User: A phenylalanine sits midway along a strand of YigI, a bacterial medium/long-chain acyl-CoA thioesterase. How does this 64-residue minibinder meet the site around it?

Target: MRLLDAGEGWCETEIEIGQQHEQQDGFIHAGVQATMADHSAGTAAATLIRPGQYVLTVEFKINLLRPAKGKQLRCRAEVLRPGKTLTVVESSLLTEKLVSKATVTIAVLDK

Starting binder: MDETVDGPNATIDIYEDDDNVITFFVYDKKTGDLSVKMIANVVDPDDKENVVEEMSAAAFRIVQ

The two are predicted to dock like this:
Amino acid sequence: MRLLDAGEGWCETEIEIGQQHEQQDGFIHAGVQATMADHSAGTAAATLIRPGQYVLTVEFKINLLRPAKGKQLRCRAEVLRPGKTLTVVESSLLTEKLVSKATVTIAVLDK
Amino acid sequence: MDETVDGPNATIDIYEDDDNVITFFVYDKKTGDLSVKMIANVVDPDDKENVVEEMSAAAFRIVQ
Repeated sequence: MRLLDAGEGWCETEIEIGQQHEQQDGFIHAGVQATMADHSAGTAAATLIRPGQYVLTVEFKINLLRPAKGKQLRCRAEVLRPGKTLTVVESSLLTEKLVSKATVTIAVLDK
Repeated sequence: MDETVDGPNATIDIYEDDDNVITFFVYDKKTGDLSVKMIANVVDPDDKENVVEEMSAAAFRIVQ
């Protein structure tokens, strides 16, 4: 997974899909989608924290909307609500079309 | 509770309902505390078994 771009409260990431990302029928594993959504949401939240802070995922819900197939999987993560302790992020995952979407609740913690 | 998956760092309690929603409660083995809650809404009910397996693997990667 590589970072394509990032800004205040958002990022875009991409995975080049290989056989290790696909189930036997060539669809992208739900676990790959979930992990990408979570990591991208953490990255988006991290654009808003200060030195000495870190992020941890507390909860997320992922909606698996369509069968996911393609050579590339992209994620756009956008912070919906920044907070002192909890930040809510939306991750949208696409091949040529939207295949899944997650709402991720992230704790912002001090070291 | 439909299933419990035991791993080296975490235990996952899994619940499936009739509406194609699967809930994962991921507990840290060191503390016994709930570390993360994951919910998957599965559009195709034939995918439920695969989603359970794939999301459980993802849960172990999310929890250290």

Advisor: All structures and binding outcomes here are computed estimates, and none has been measured. The phenylalanine is target F60. The binder's fourth strand pairs with that stretch, with K37, I39 and N41 making backbone hydrogen bonds along target V58, F60, I62 and L64. The binder's helix lies against target H29, A30, G31 and A34 and also reaches F60. Each design is compared with the baseline, the best design so far.

User: Binder D47, in a loop, has no steady target contact. Does D47→Y leave binding unchanged?

Advisor: No, predicted binding drops sharply. The design has no reliable placement on the target, so contacts cannot explain the loss.

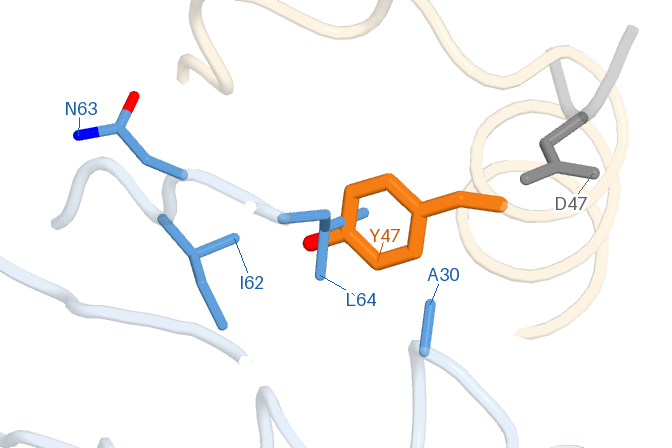
D47→Y is overlaid on the earlier design's pose near target A30, I62, N63 and L64, with the old side chain gray, the new one orange and target residues blue. These views use one predicted model apiece and draw its polar contacts as dashes; the description keeps to bonds found in a majority of the models.

User: Binder K37 lies against target E59 and forms a salt bridge with it. Explain what K37→Q does to binding.

Advisor: It leaves predicted binding about the same, so K37 stays. Glutamine keeps the backbone bonds but loses the E59 contact, which suggests that the salt bridge is dispensable.

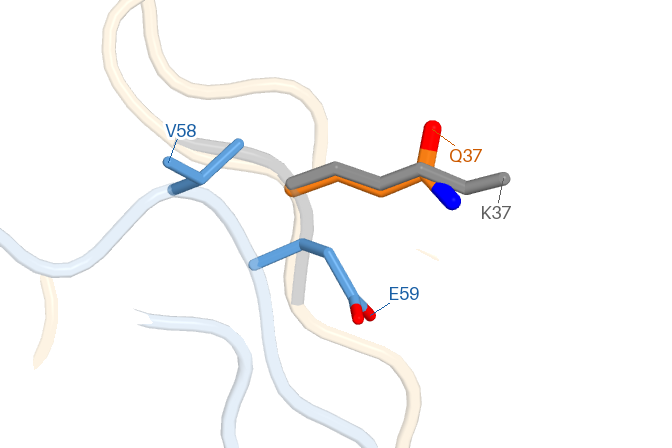
K37→Q is shown with target V58 and E59.

User: Binder S35, on the pairing strand, only grazes target T57 and V58. Does S35→R bind more tightly or more loosely than the baseline?

Advisor: More tightly, by prediction, and R35 joins the baseline. Arginine rests against target L56 and hydrogen-bonds to the T57 backbone, probably reaching where serine is too short.

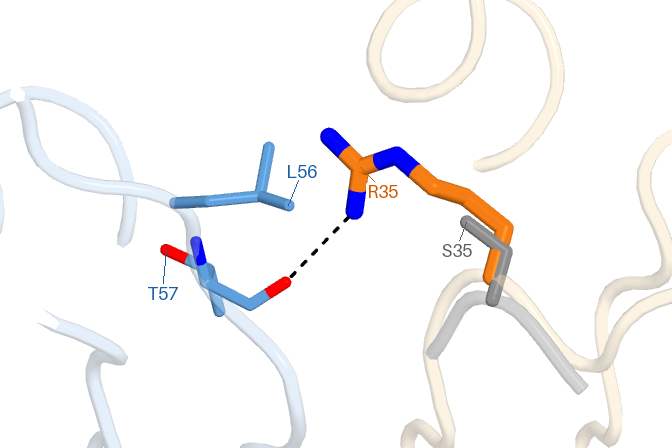
S35→R is shown with target L56 and T57.

User: Binder I39, further along the strand, leans on target K61. Weaker or stronger with I39→S?

Advisor: Neither, in the prediction, and I39 stays. Serine keeps the backbone pairing and gives up K61, while binder I62 gains contact with target D38. Packing against K61 seems optional.

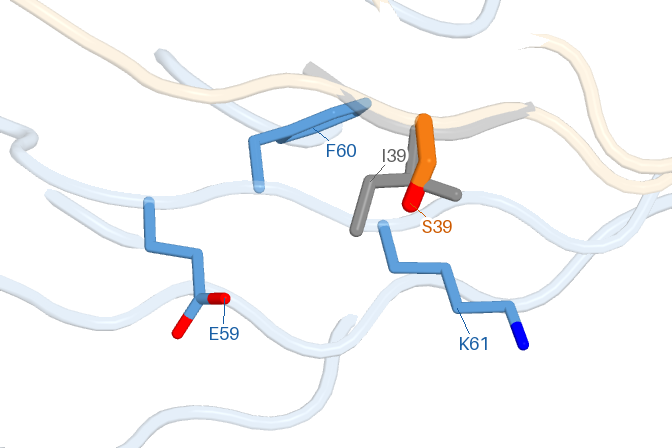
I39→S is shown with target E59, F60 and K61.

User: Binder K37 still bridges to target E59. How would you describe the impact of K37→M?

Advisor: Strongly negative, by prediction. Methionine keeps the backbone bonds and touches E59 without a salt bridge. Since uncharged glutamine is tolerated, the likelier problem is a nonpolar group beside that acid.

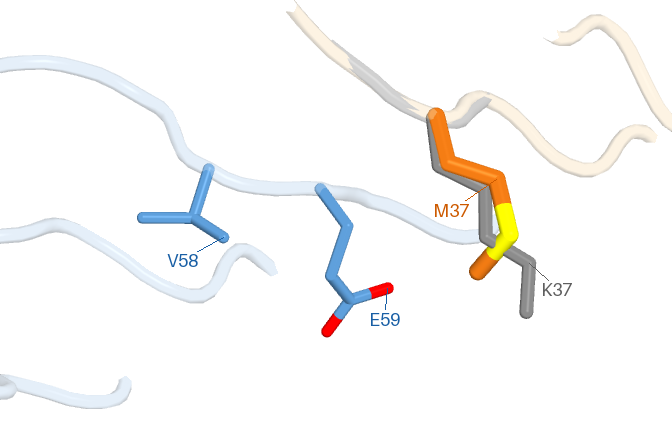
K37→M is shown with target V58 and E59.

User: What happens to binding when K37→F replaces that same salt-bridging lysine?

Advisor: It is predicted to fall steeply. No dependable pose emerges, though an oily ring would plausibly be another poor neighbor for target E59.

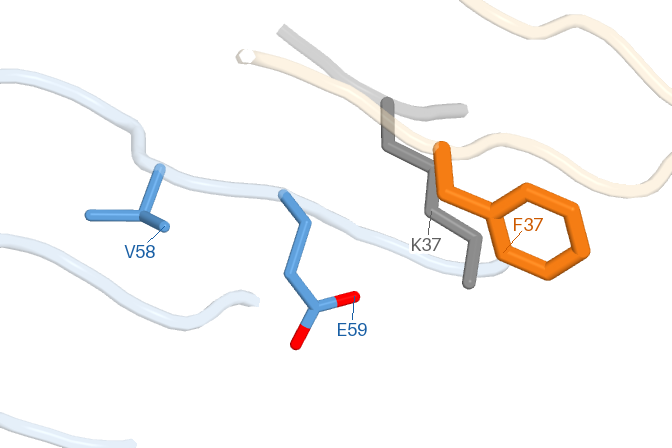
K37→F is shown with target V58 and E59.

User: Binder A40, on the strand, just brushes target I62. Does A40→V leave binding unchanged?

Advisor: Yes, predicted binding is about level, so A40 stays. Valine does settle against target I62 and L64, but the added contact brings no evident benefit on this baseline.

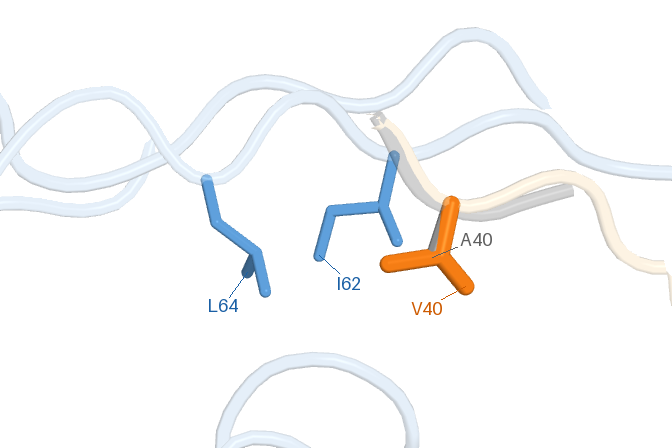
A40→V is shown with target I62 and L64.

User: Binder E54, in the helix, touches target H29 and A30, hydrogen-bonding to the histidine and to the alanine's backbone. Explain what E54→L does.

Advisor: It severely impairs predicted binding, and the binder's placement becomes uncertain. Leucine's side chain cannot make those hydrogen bonds, which may be what anchors the helix.

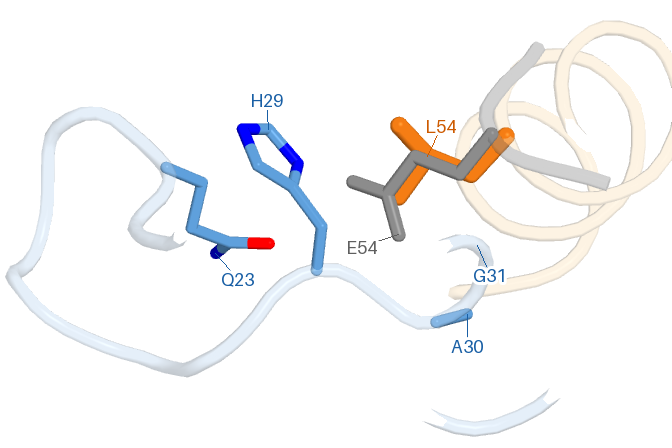
E54→L is shown with target Q23, H29, A30 and G31.

User: Binder M38 reaches from the strand to target F60. Does M38→V bind more tightly or more loosely?

Advisor: More loosely, as modelled. Valine still touches F60, but binder M55 loses that ring and binder E54 loses its packing against target A30. A short, branched side chain may support the helix less well.

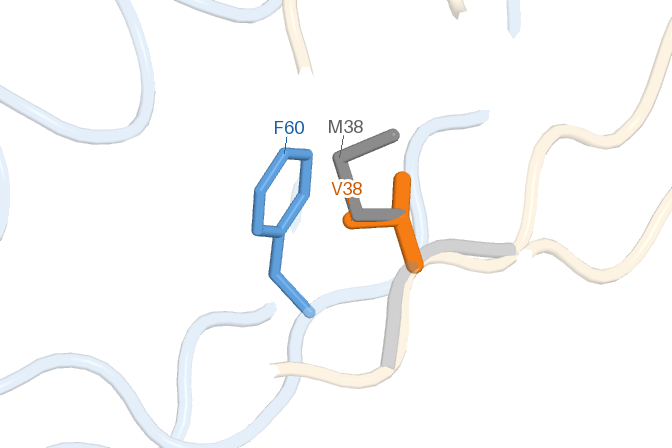
M38→V is shown with target F60.

User: Back at binder K37, the partner of target E59: weaker or stronger with K37→L?

Advisor: Much weaker, by prediction. Leucine preserves the backbone bonds and contacts E59, as methionine does. The shared problem is probably a hydrophobic side chain that screens the carboxylate from water without offering a polar partner.

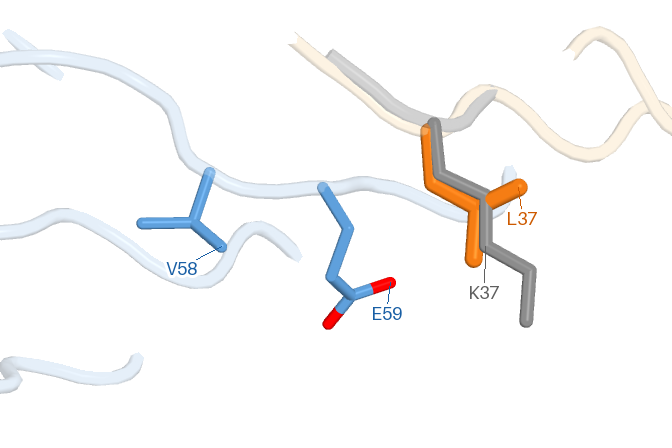
K37→L is shown with target V58 and E59.

User: Binder V36, on the strand, sits against target T57 and V58. How would you describe the impact of V36→L?

Advisor: Positive, according to the prediction, so L36 joins R35 in the baseline. Leucine touches the same residues, while binder R61 gains a hydrogen bond to the target G31 backbone and binder I62 meets target D38. The larger side chain may seat the helix better.

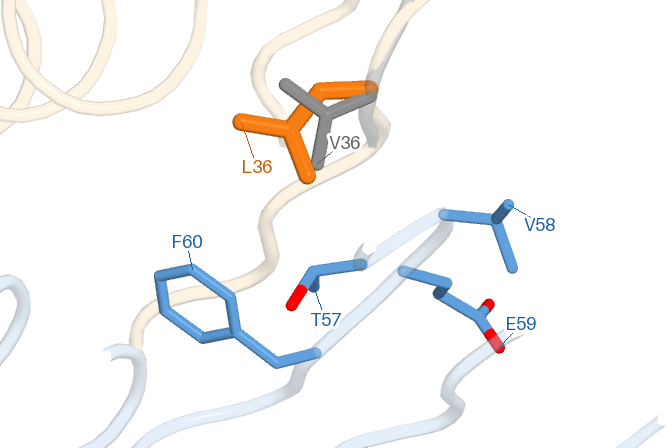
V36→L is shown with target T57, V58, E59 and F60.

User: Binder D47 still lacks a steady partner. What happens with D47→Y on this baseline?

Advisor: Predicted binding goes up, and Y47 is kept. The ring lies against target L64, R66 and P67, and binder V43 gains packing and a backbone bond with target L64. The same edit fares badly in the starting design, so R35 and L36 may together steady a pose that tyrosine can use.

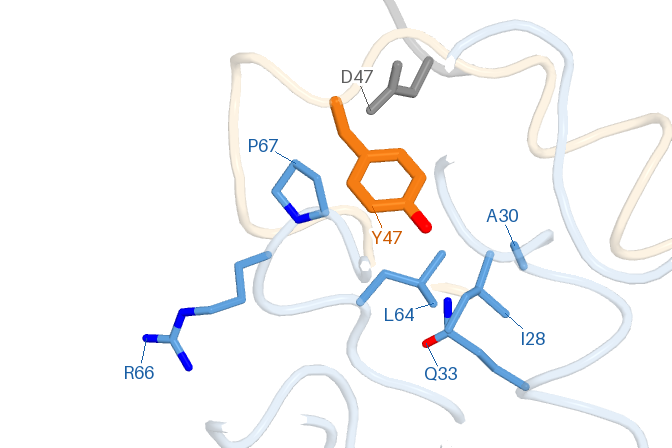
D47→Y is shown with the old binder overlaid on the new pose, near target I28, A30, Q33, L64, R66 and P67.

User: Binder A40 still only skims target I62. Does A40→V leave binding unchanged now?

Advisor: No, predicted binding rises greatly, and V40 enters the baseline. Valine again meets target I62 and L64. This time binder D44 gains a backbone bond with target L64, and binder Y47 bonds to the target R66 backbone, although binder V43, V51 and E54 lose some packing. Valine may help most once the neighboring loop is engaged.

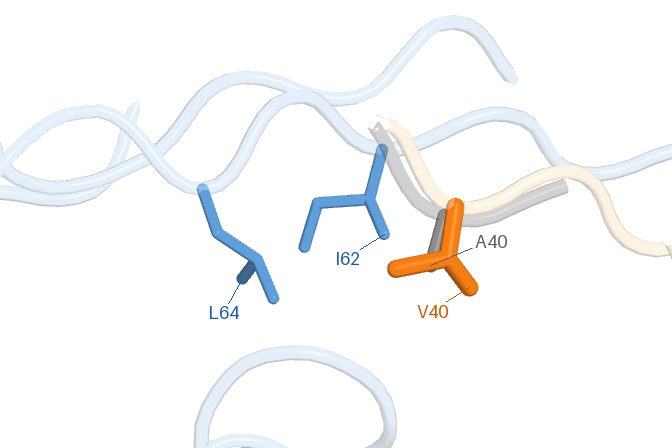
A40→V is shown with target I62 and L64.

User: Binder I39 still rests on target K61. Explain what I39→E does.

Advisor: It greatly impairs predicted binding. Glutamate keeps the backbone pairing and touches K61, but forms no salt bridge. Binder D44 loses target L64 and R66, and binder Y47 loses target A30. Since serine is tolerated on an earlier baseline, the charge may be what unsettles the loop.

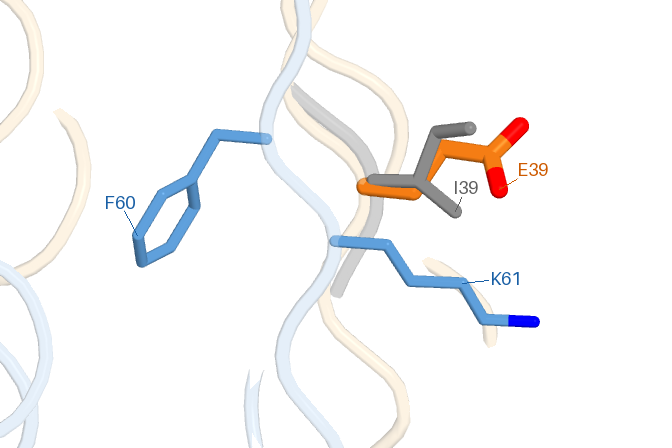
I39→E is shown with target F60 and K61.

User: Binder L36 now contacts target T57, V58 and E59. Does L36→N bind more tightly or more loosely?

Advisor: Far more loosely, as computed. Asparagine only grazes that stretch, and binder I62 loses target T57. Binder K37 regains a salt bridge to target E59 that the baseline lacks, but this apparently cannot replace the nonpolar packing.

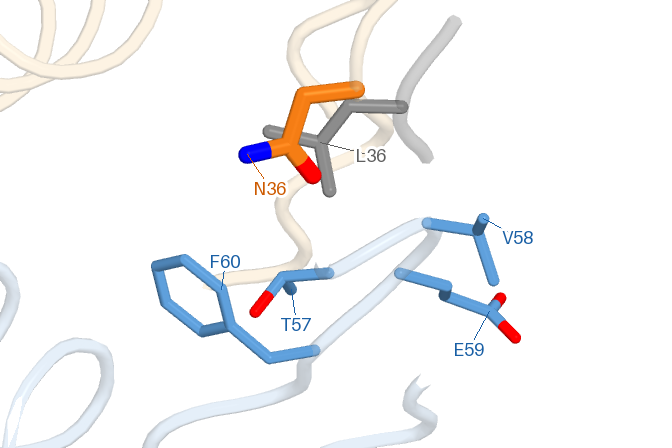
L36→N is shown with target T57, V58, E59 and F60.

User: Binder R61, in the helix, now hydrogen-bonds to target T35. Weaker or stronger with R61→Y?

Advisor: Neither, by prediction, so R61 stays. Tyrosine lies against T35, perhaps trading the hydrogen bond for packing of similar worth.

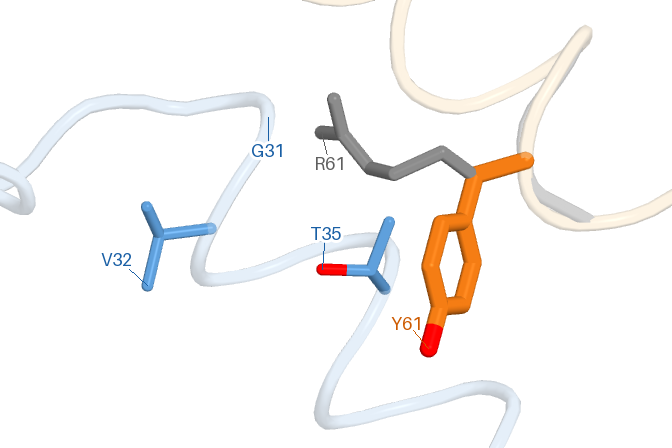
R61→Y is shown with target G31, V32 and T35.

User: Binder M38 still meets target F60. How would you describe the impact of M38→W?

Advisor: Strongly negative, in the prediction. Tryptophan touches F60, but binder R35 loses target L56 and T57, and binder L36 also loses T57. Contacts gained by binder K37 and V51 do not compensate. The bulky ring probably displaces that end of the strand.

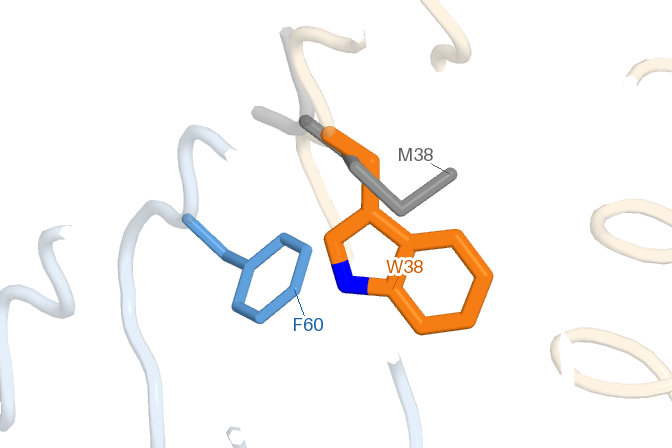
M38→W is shown with target F60.

User: Which design comes out best overall?

Advisor: The one carrying S35→R/V36→L/A40→V/D47→Y. It is predicted to bind far better than the start, and its interface is modelled with confidence.

Final binder: MDETVDGPNATIDIYEDDDNVITFFVYDKKTGDLRLKMIVNVVDPDYKENVVEEMSAAAFRIVQ

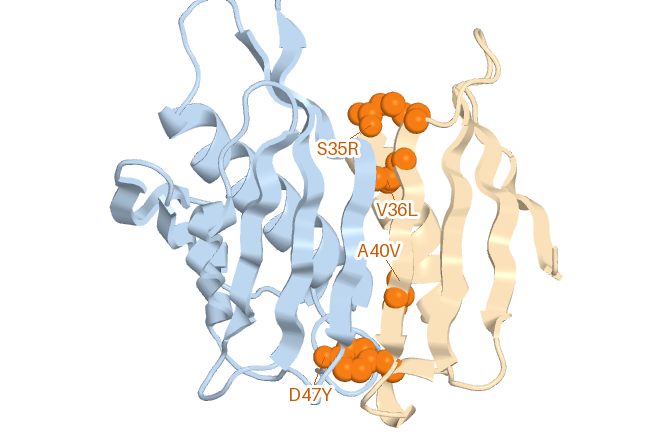
The whole final complex has the target in pale blue and the binder in pale orange, with side chains that differ from the start as orange spheres.

User: What does this target want from a binder?

Advisor: The predictions favor a strand that pairs with target V58 through L64, using the backbone of binder positions 37, 39 and 41 and continuing into the loop at 43 and 44. Its nonpolar side chains need to fit: leucine at 36, flexible methionine at 38 against target F60, and valine at 40 against target I62 and L64.

At one end, they favor a long arginine at binder 35 reaching target L56 and T57. At the other, they favor tyrosine at 47, which in the final design lies against target A30, L64, R66 and P67 and hydrogen-bonds to Q33. Binder Y47 and V40 help only with other edits in place, so an edit can merit retesting when the baseline changes. On the helix, glutamate is favored at 54 beside target H29, while 61 accepts arginine or tyrosine.

The predictions disfavor hydrophobic side chains at binder 37, where lysine or glutamine serves, as well as asparagine at 36, valine or tryptophan at 38, glutamate at 39 and leucine at 54.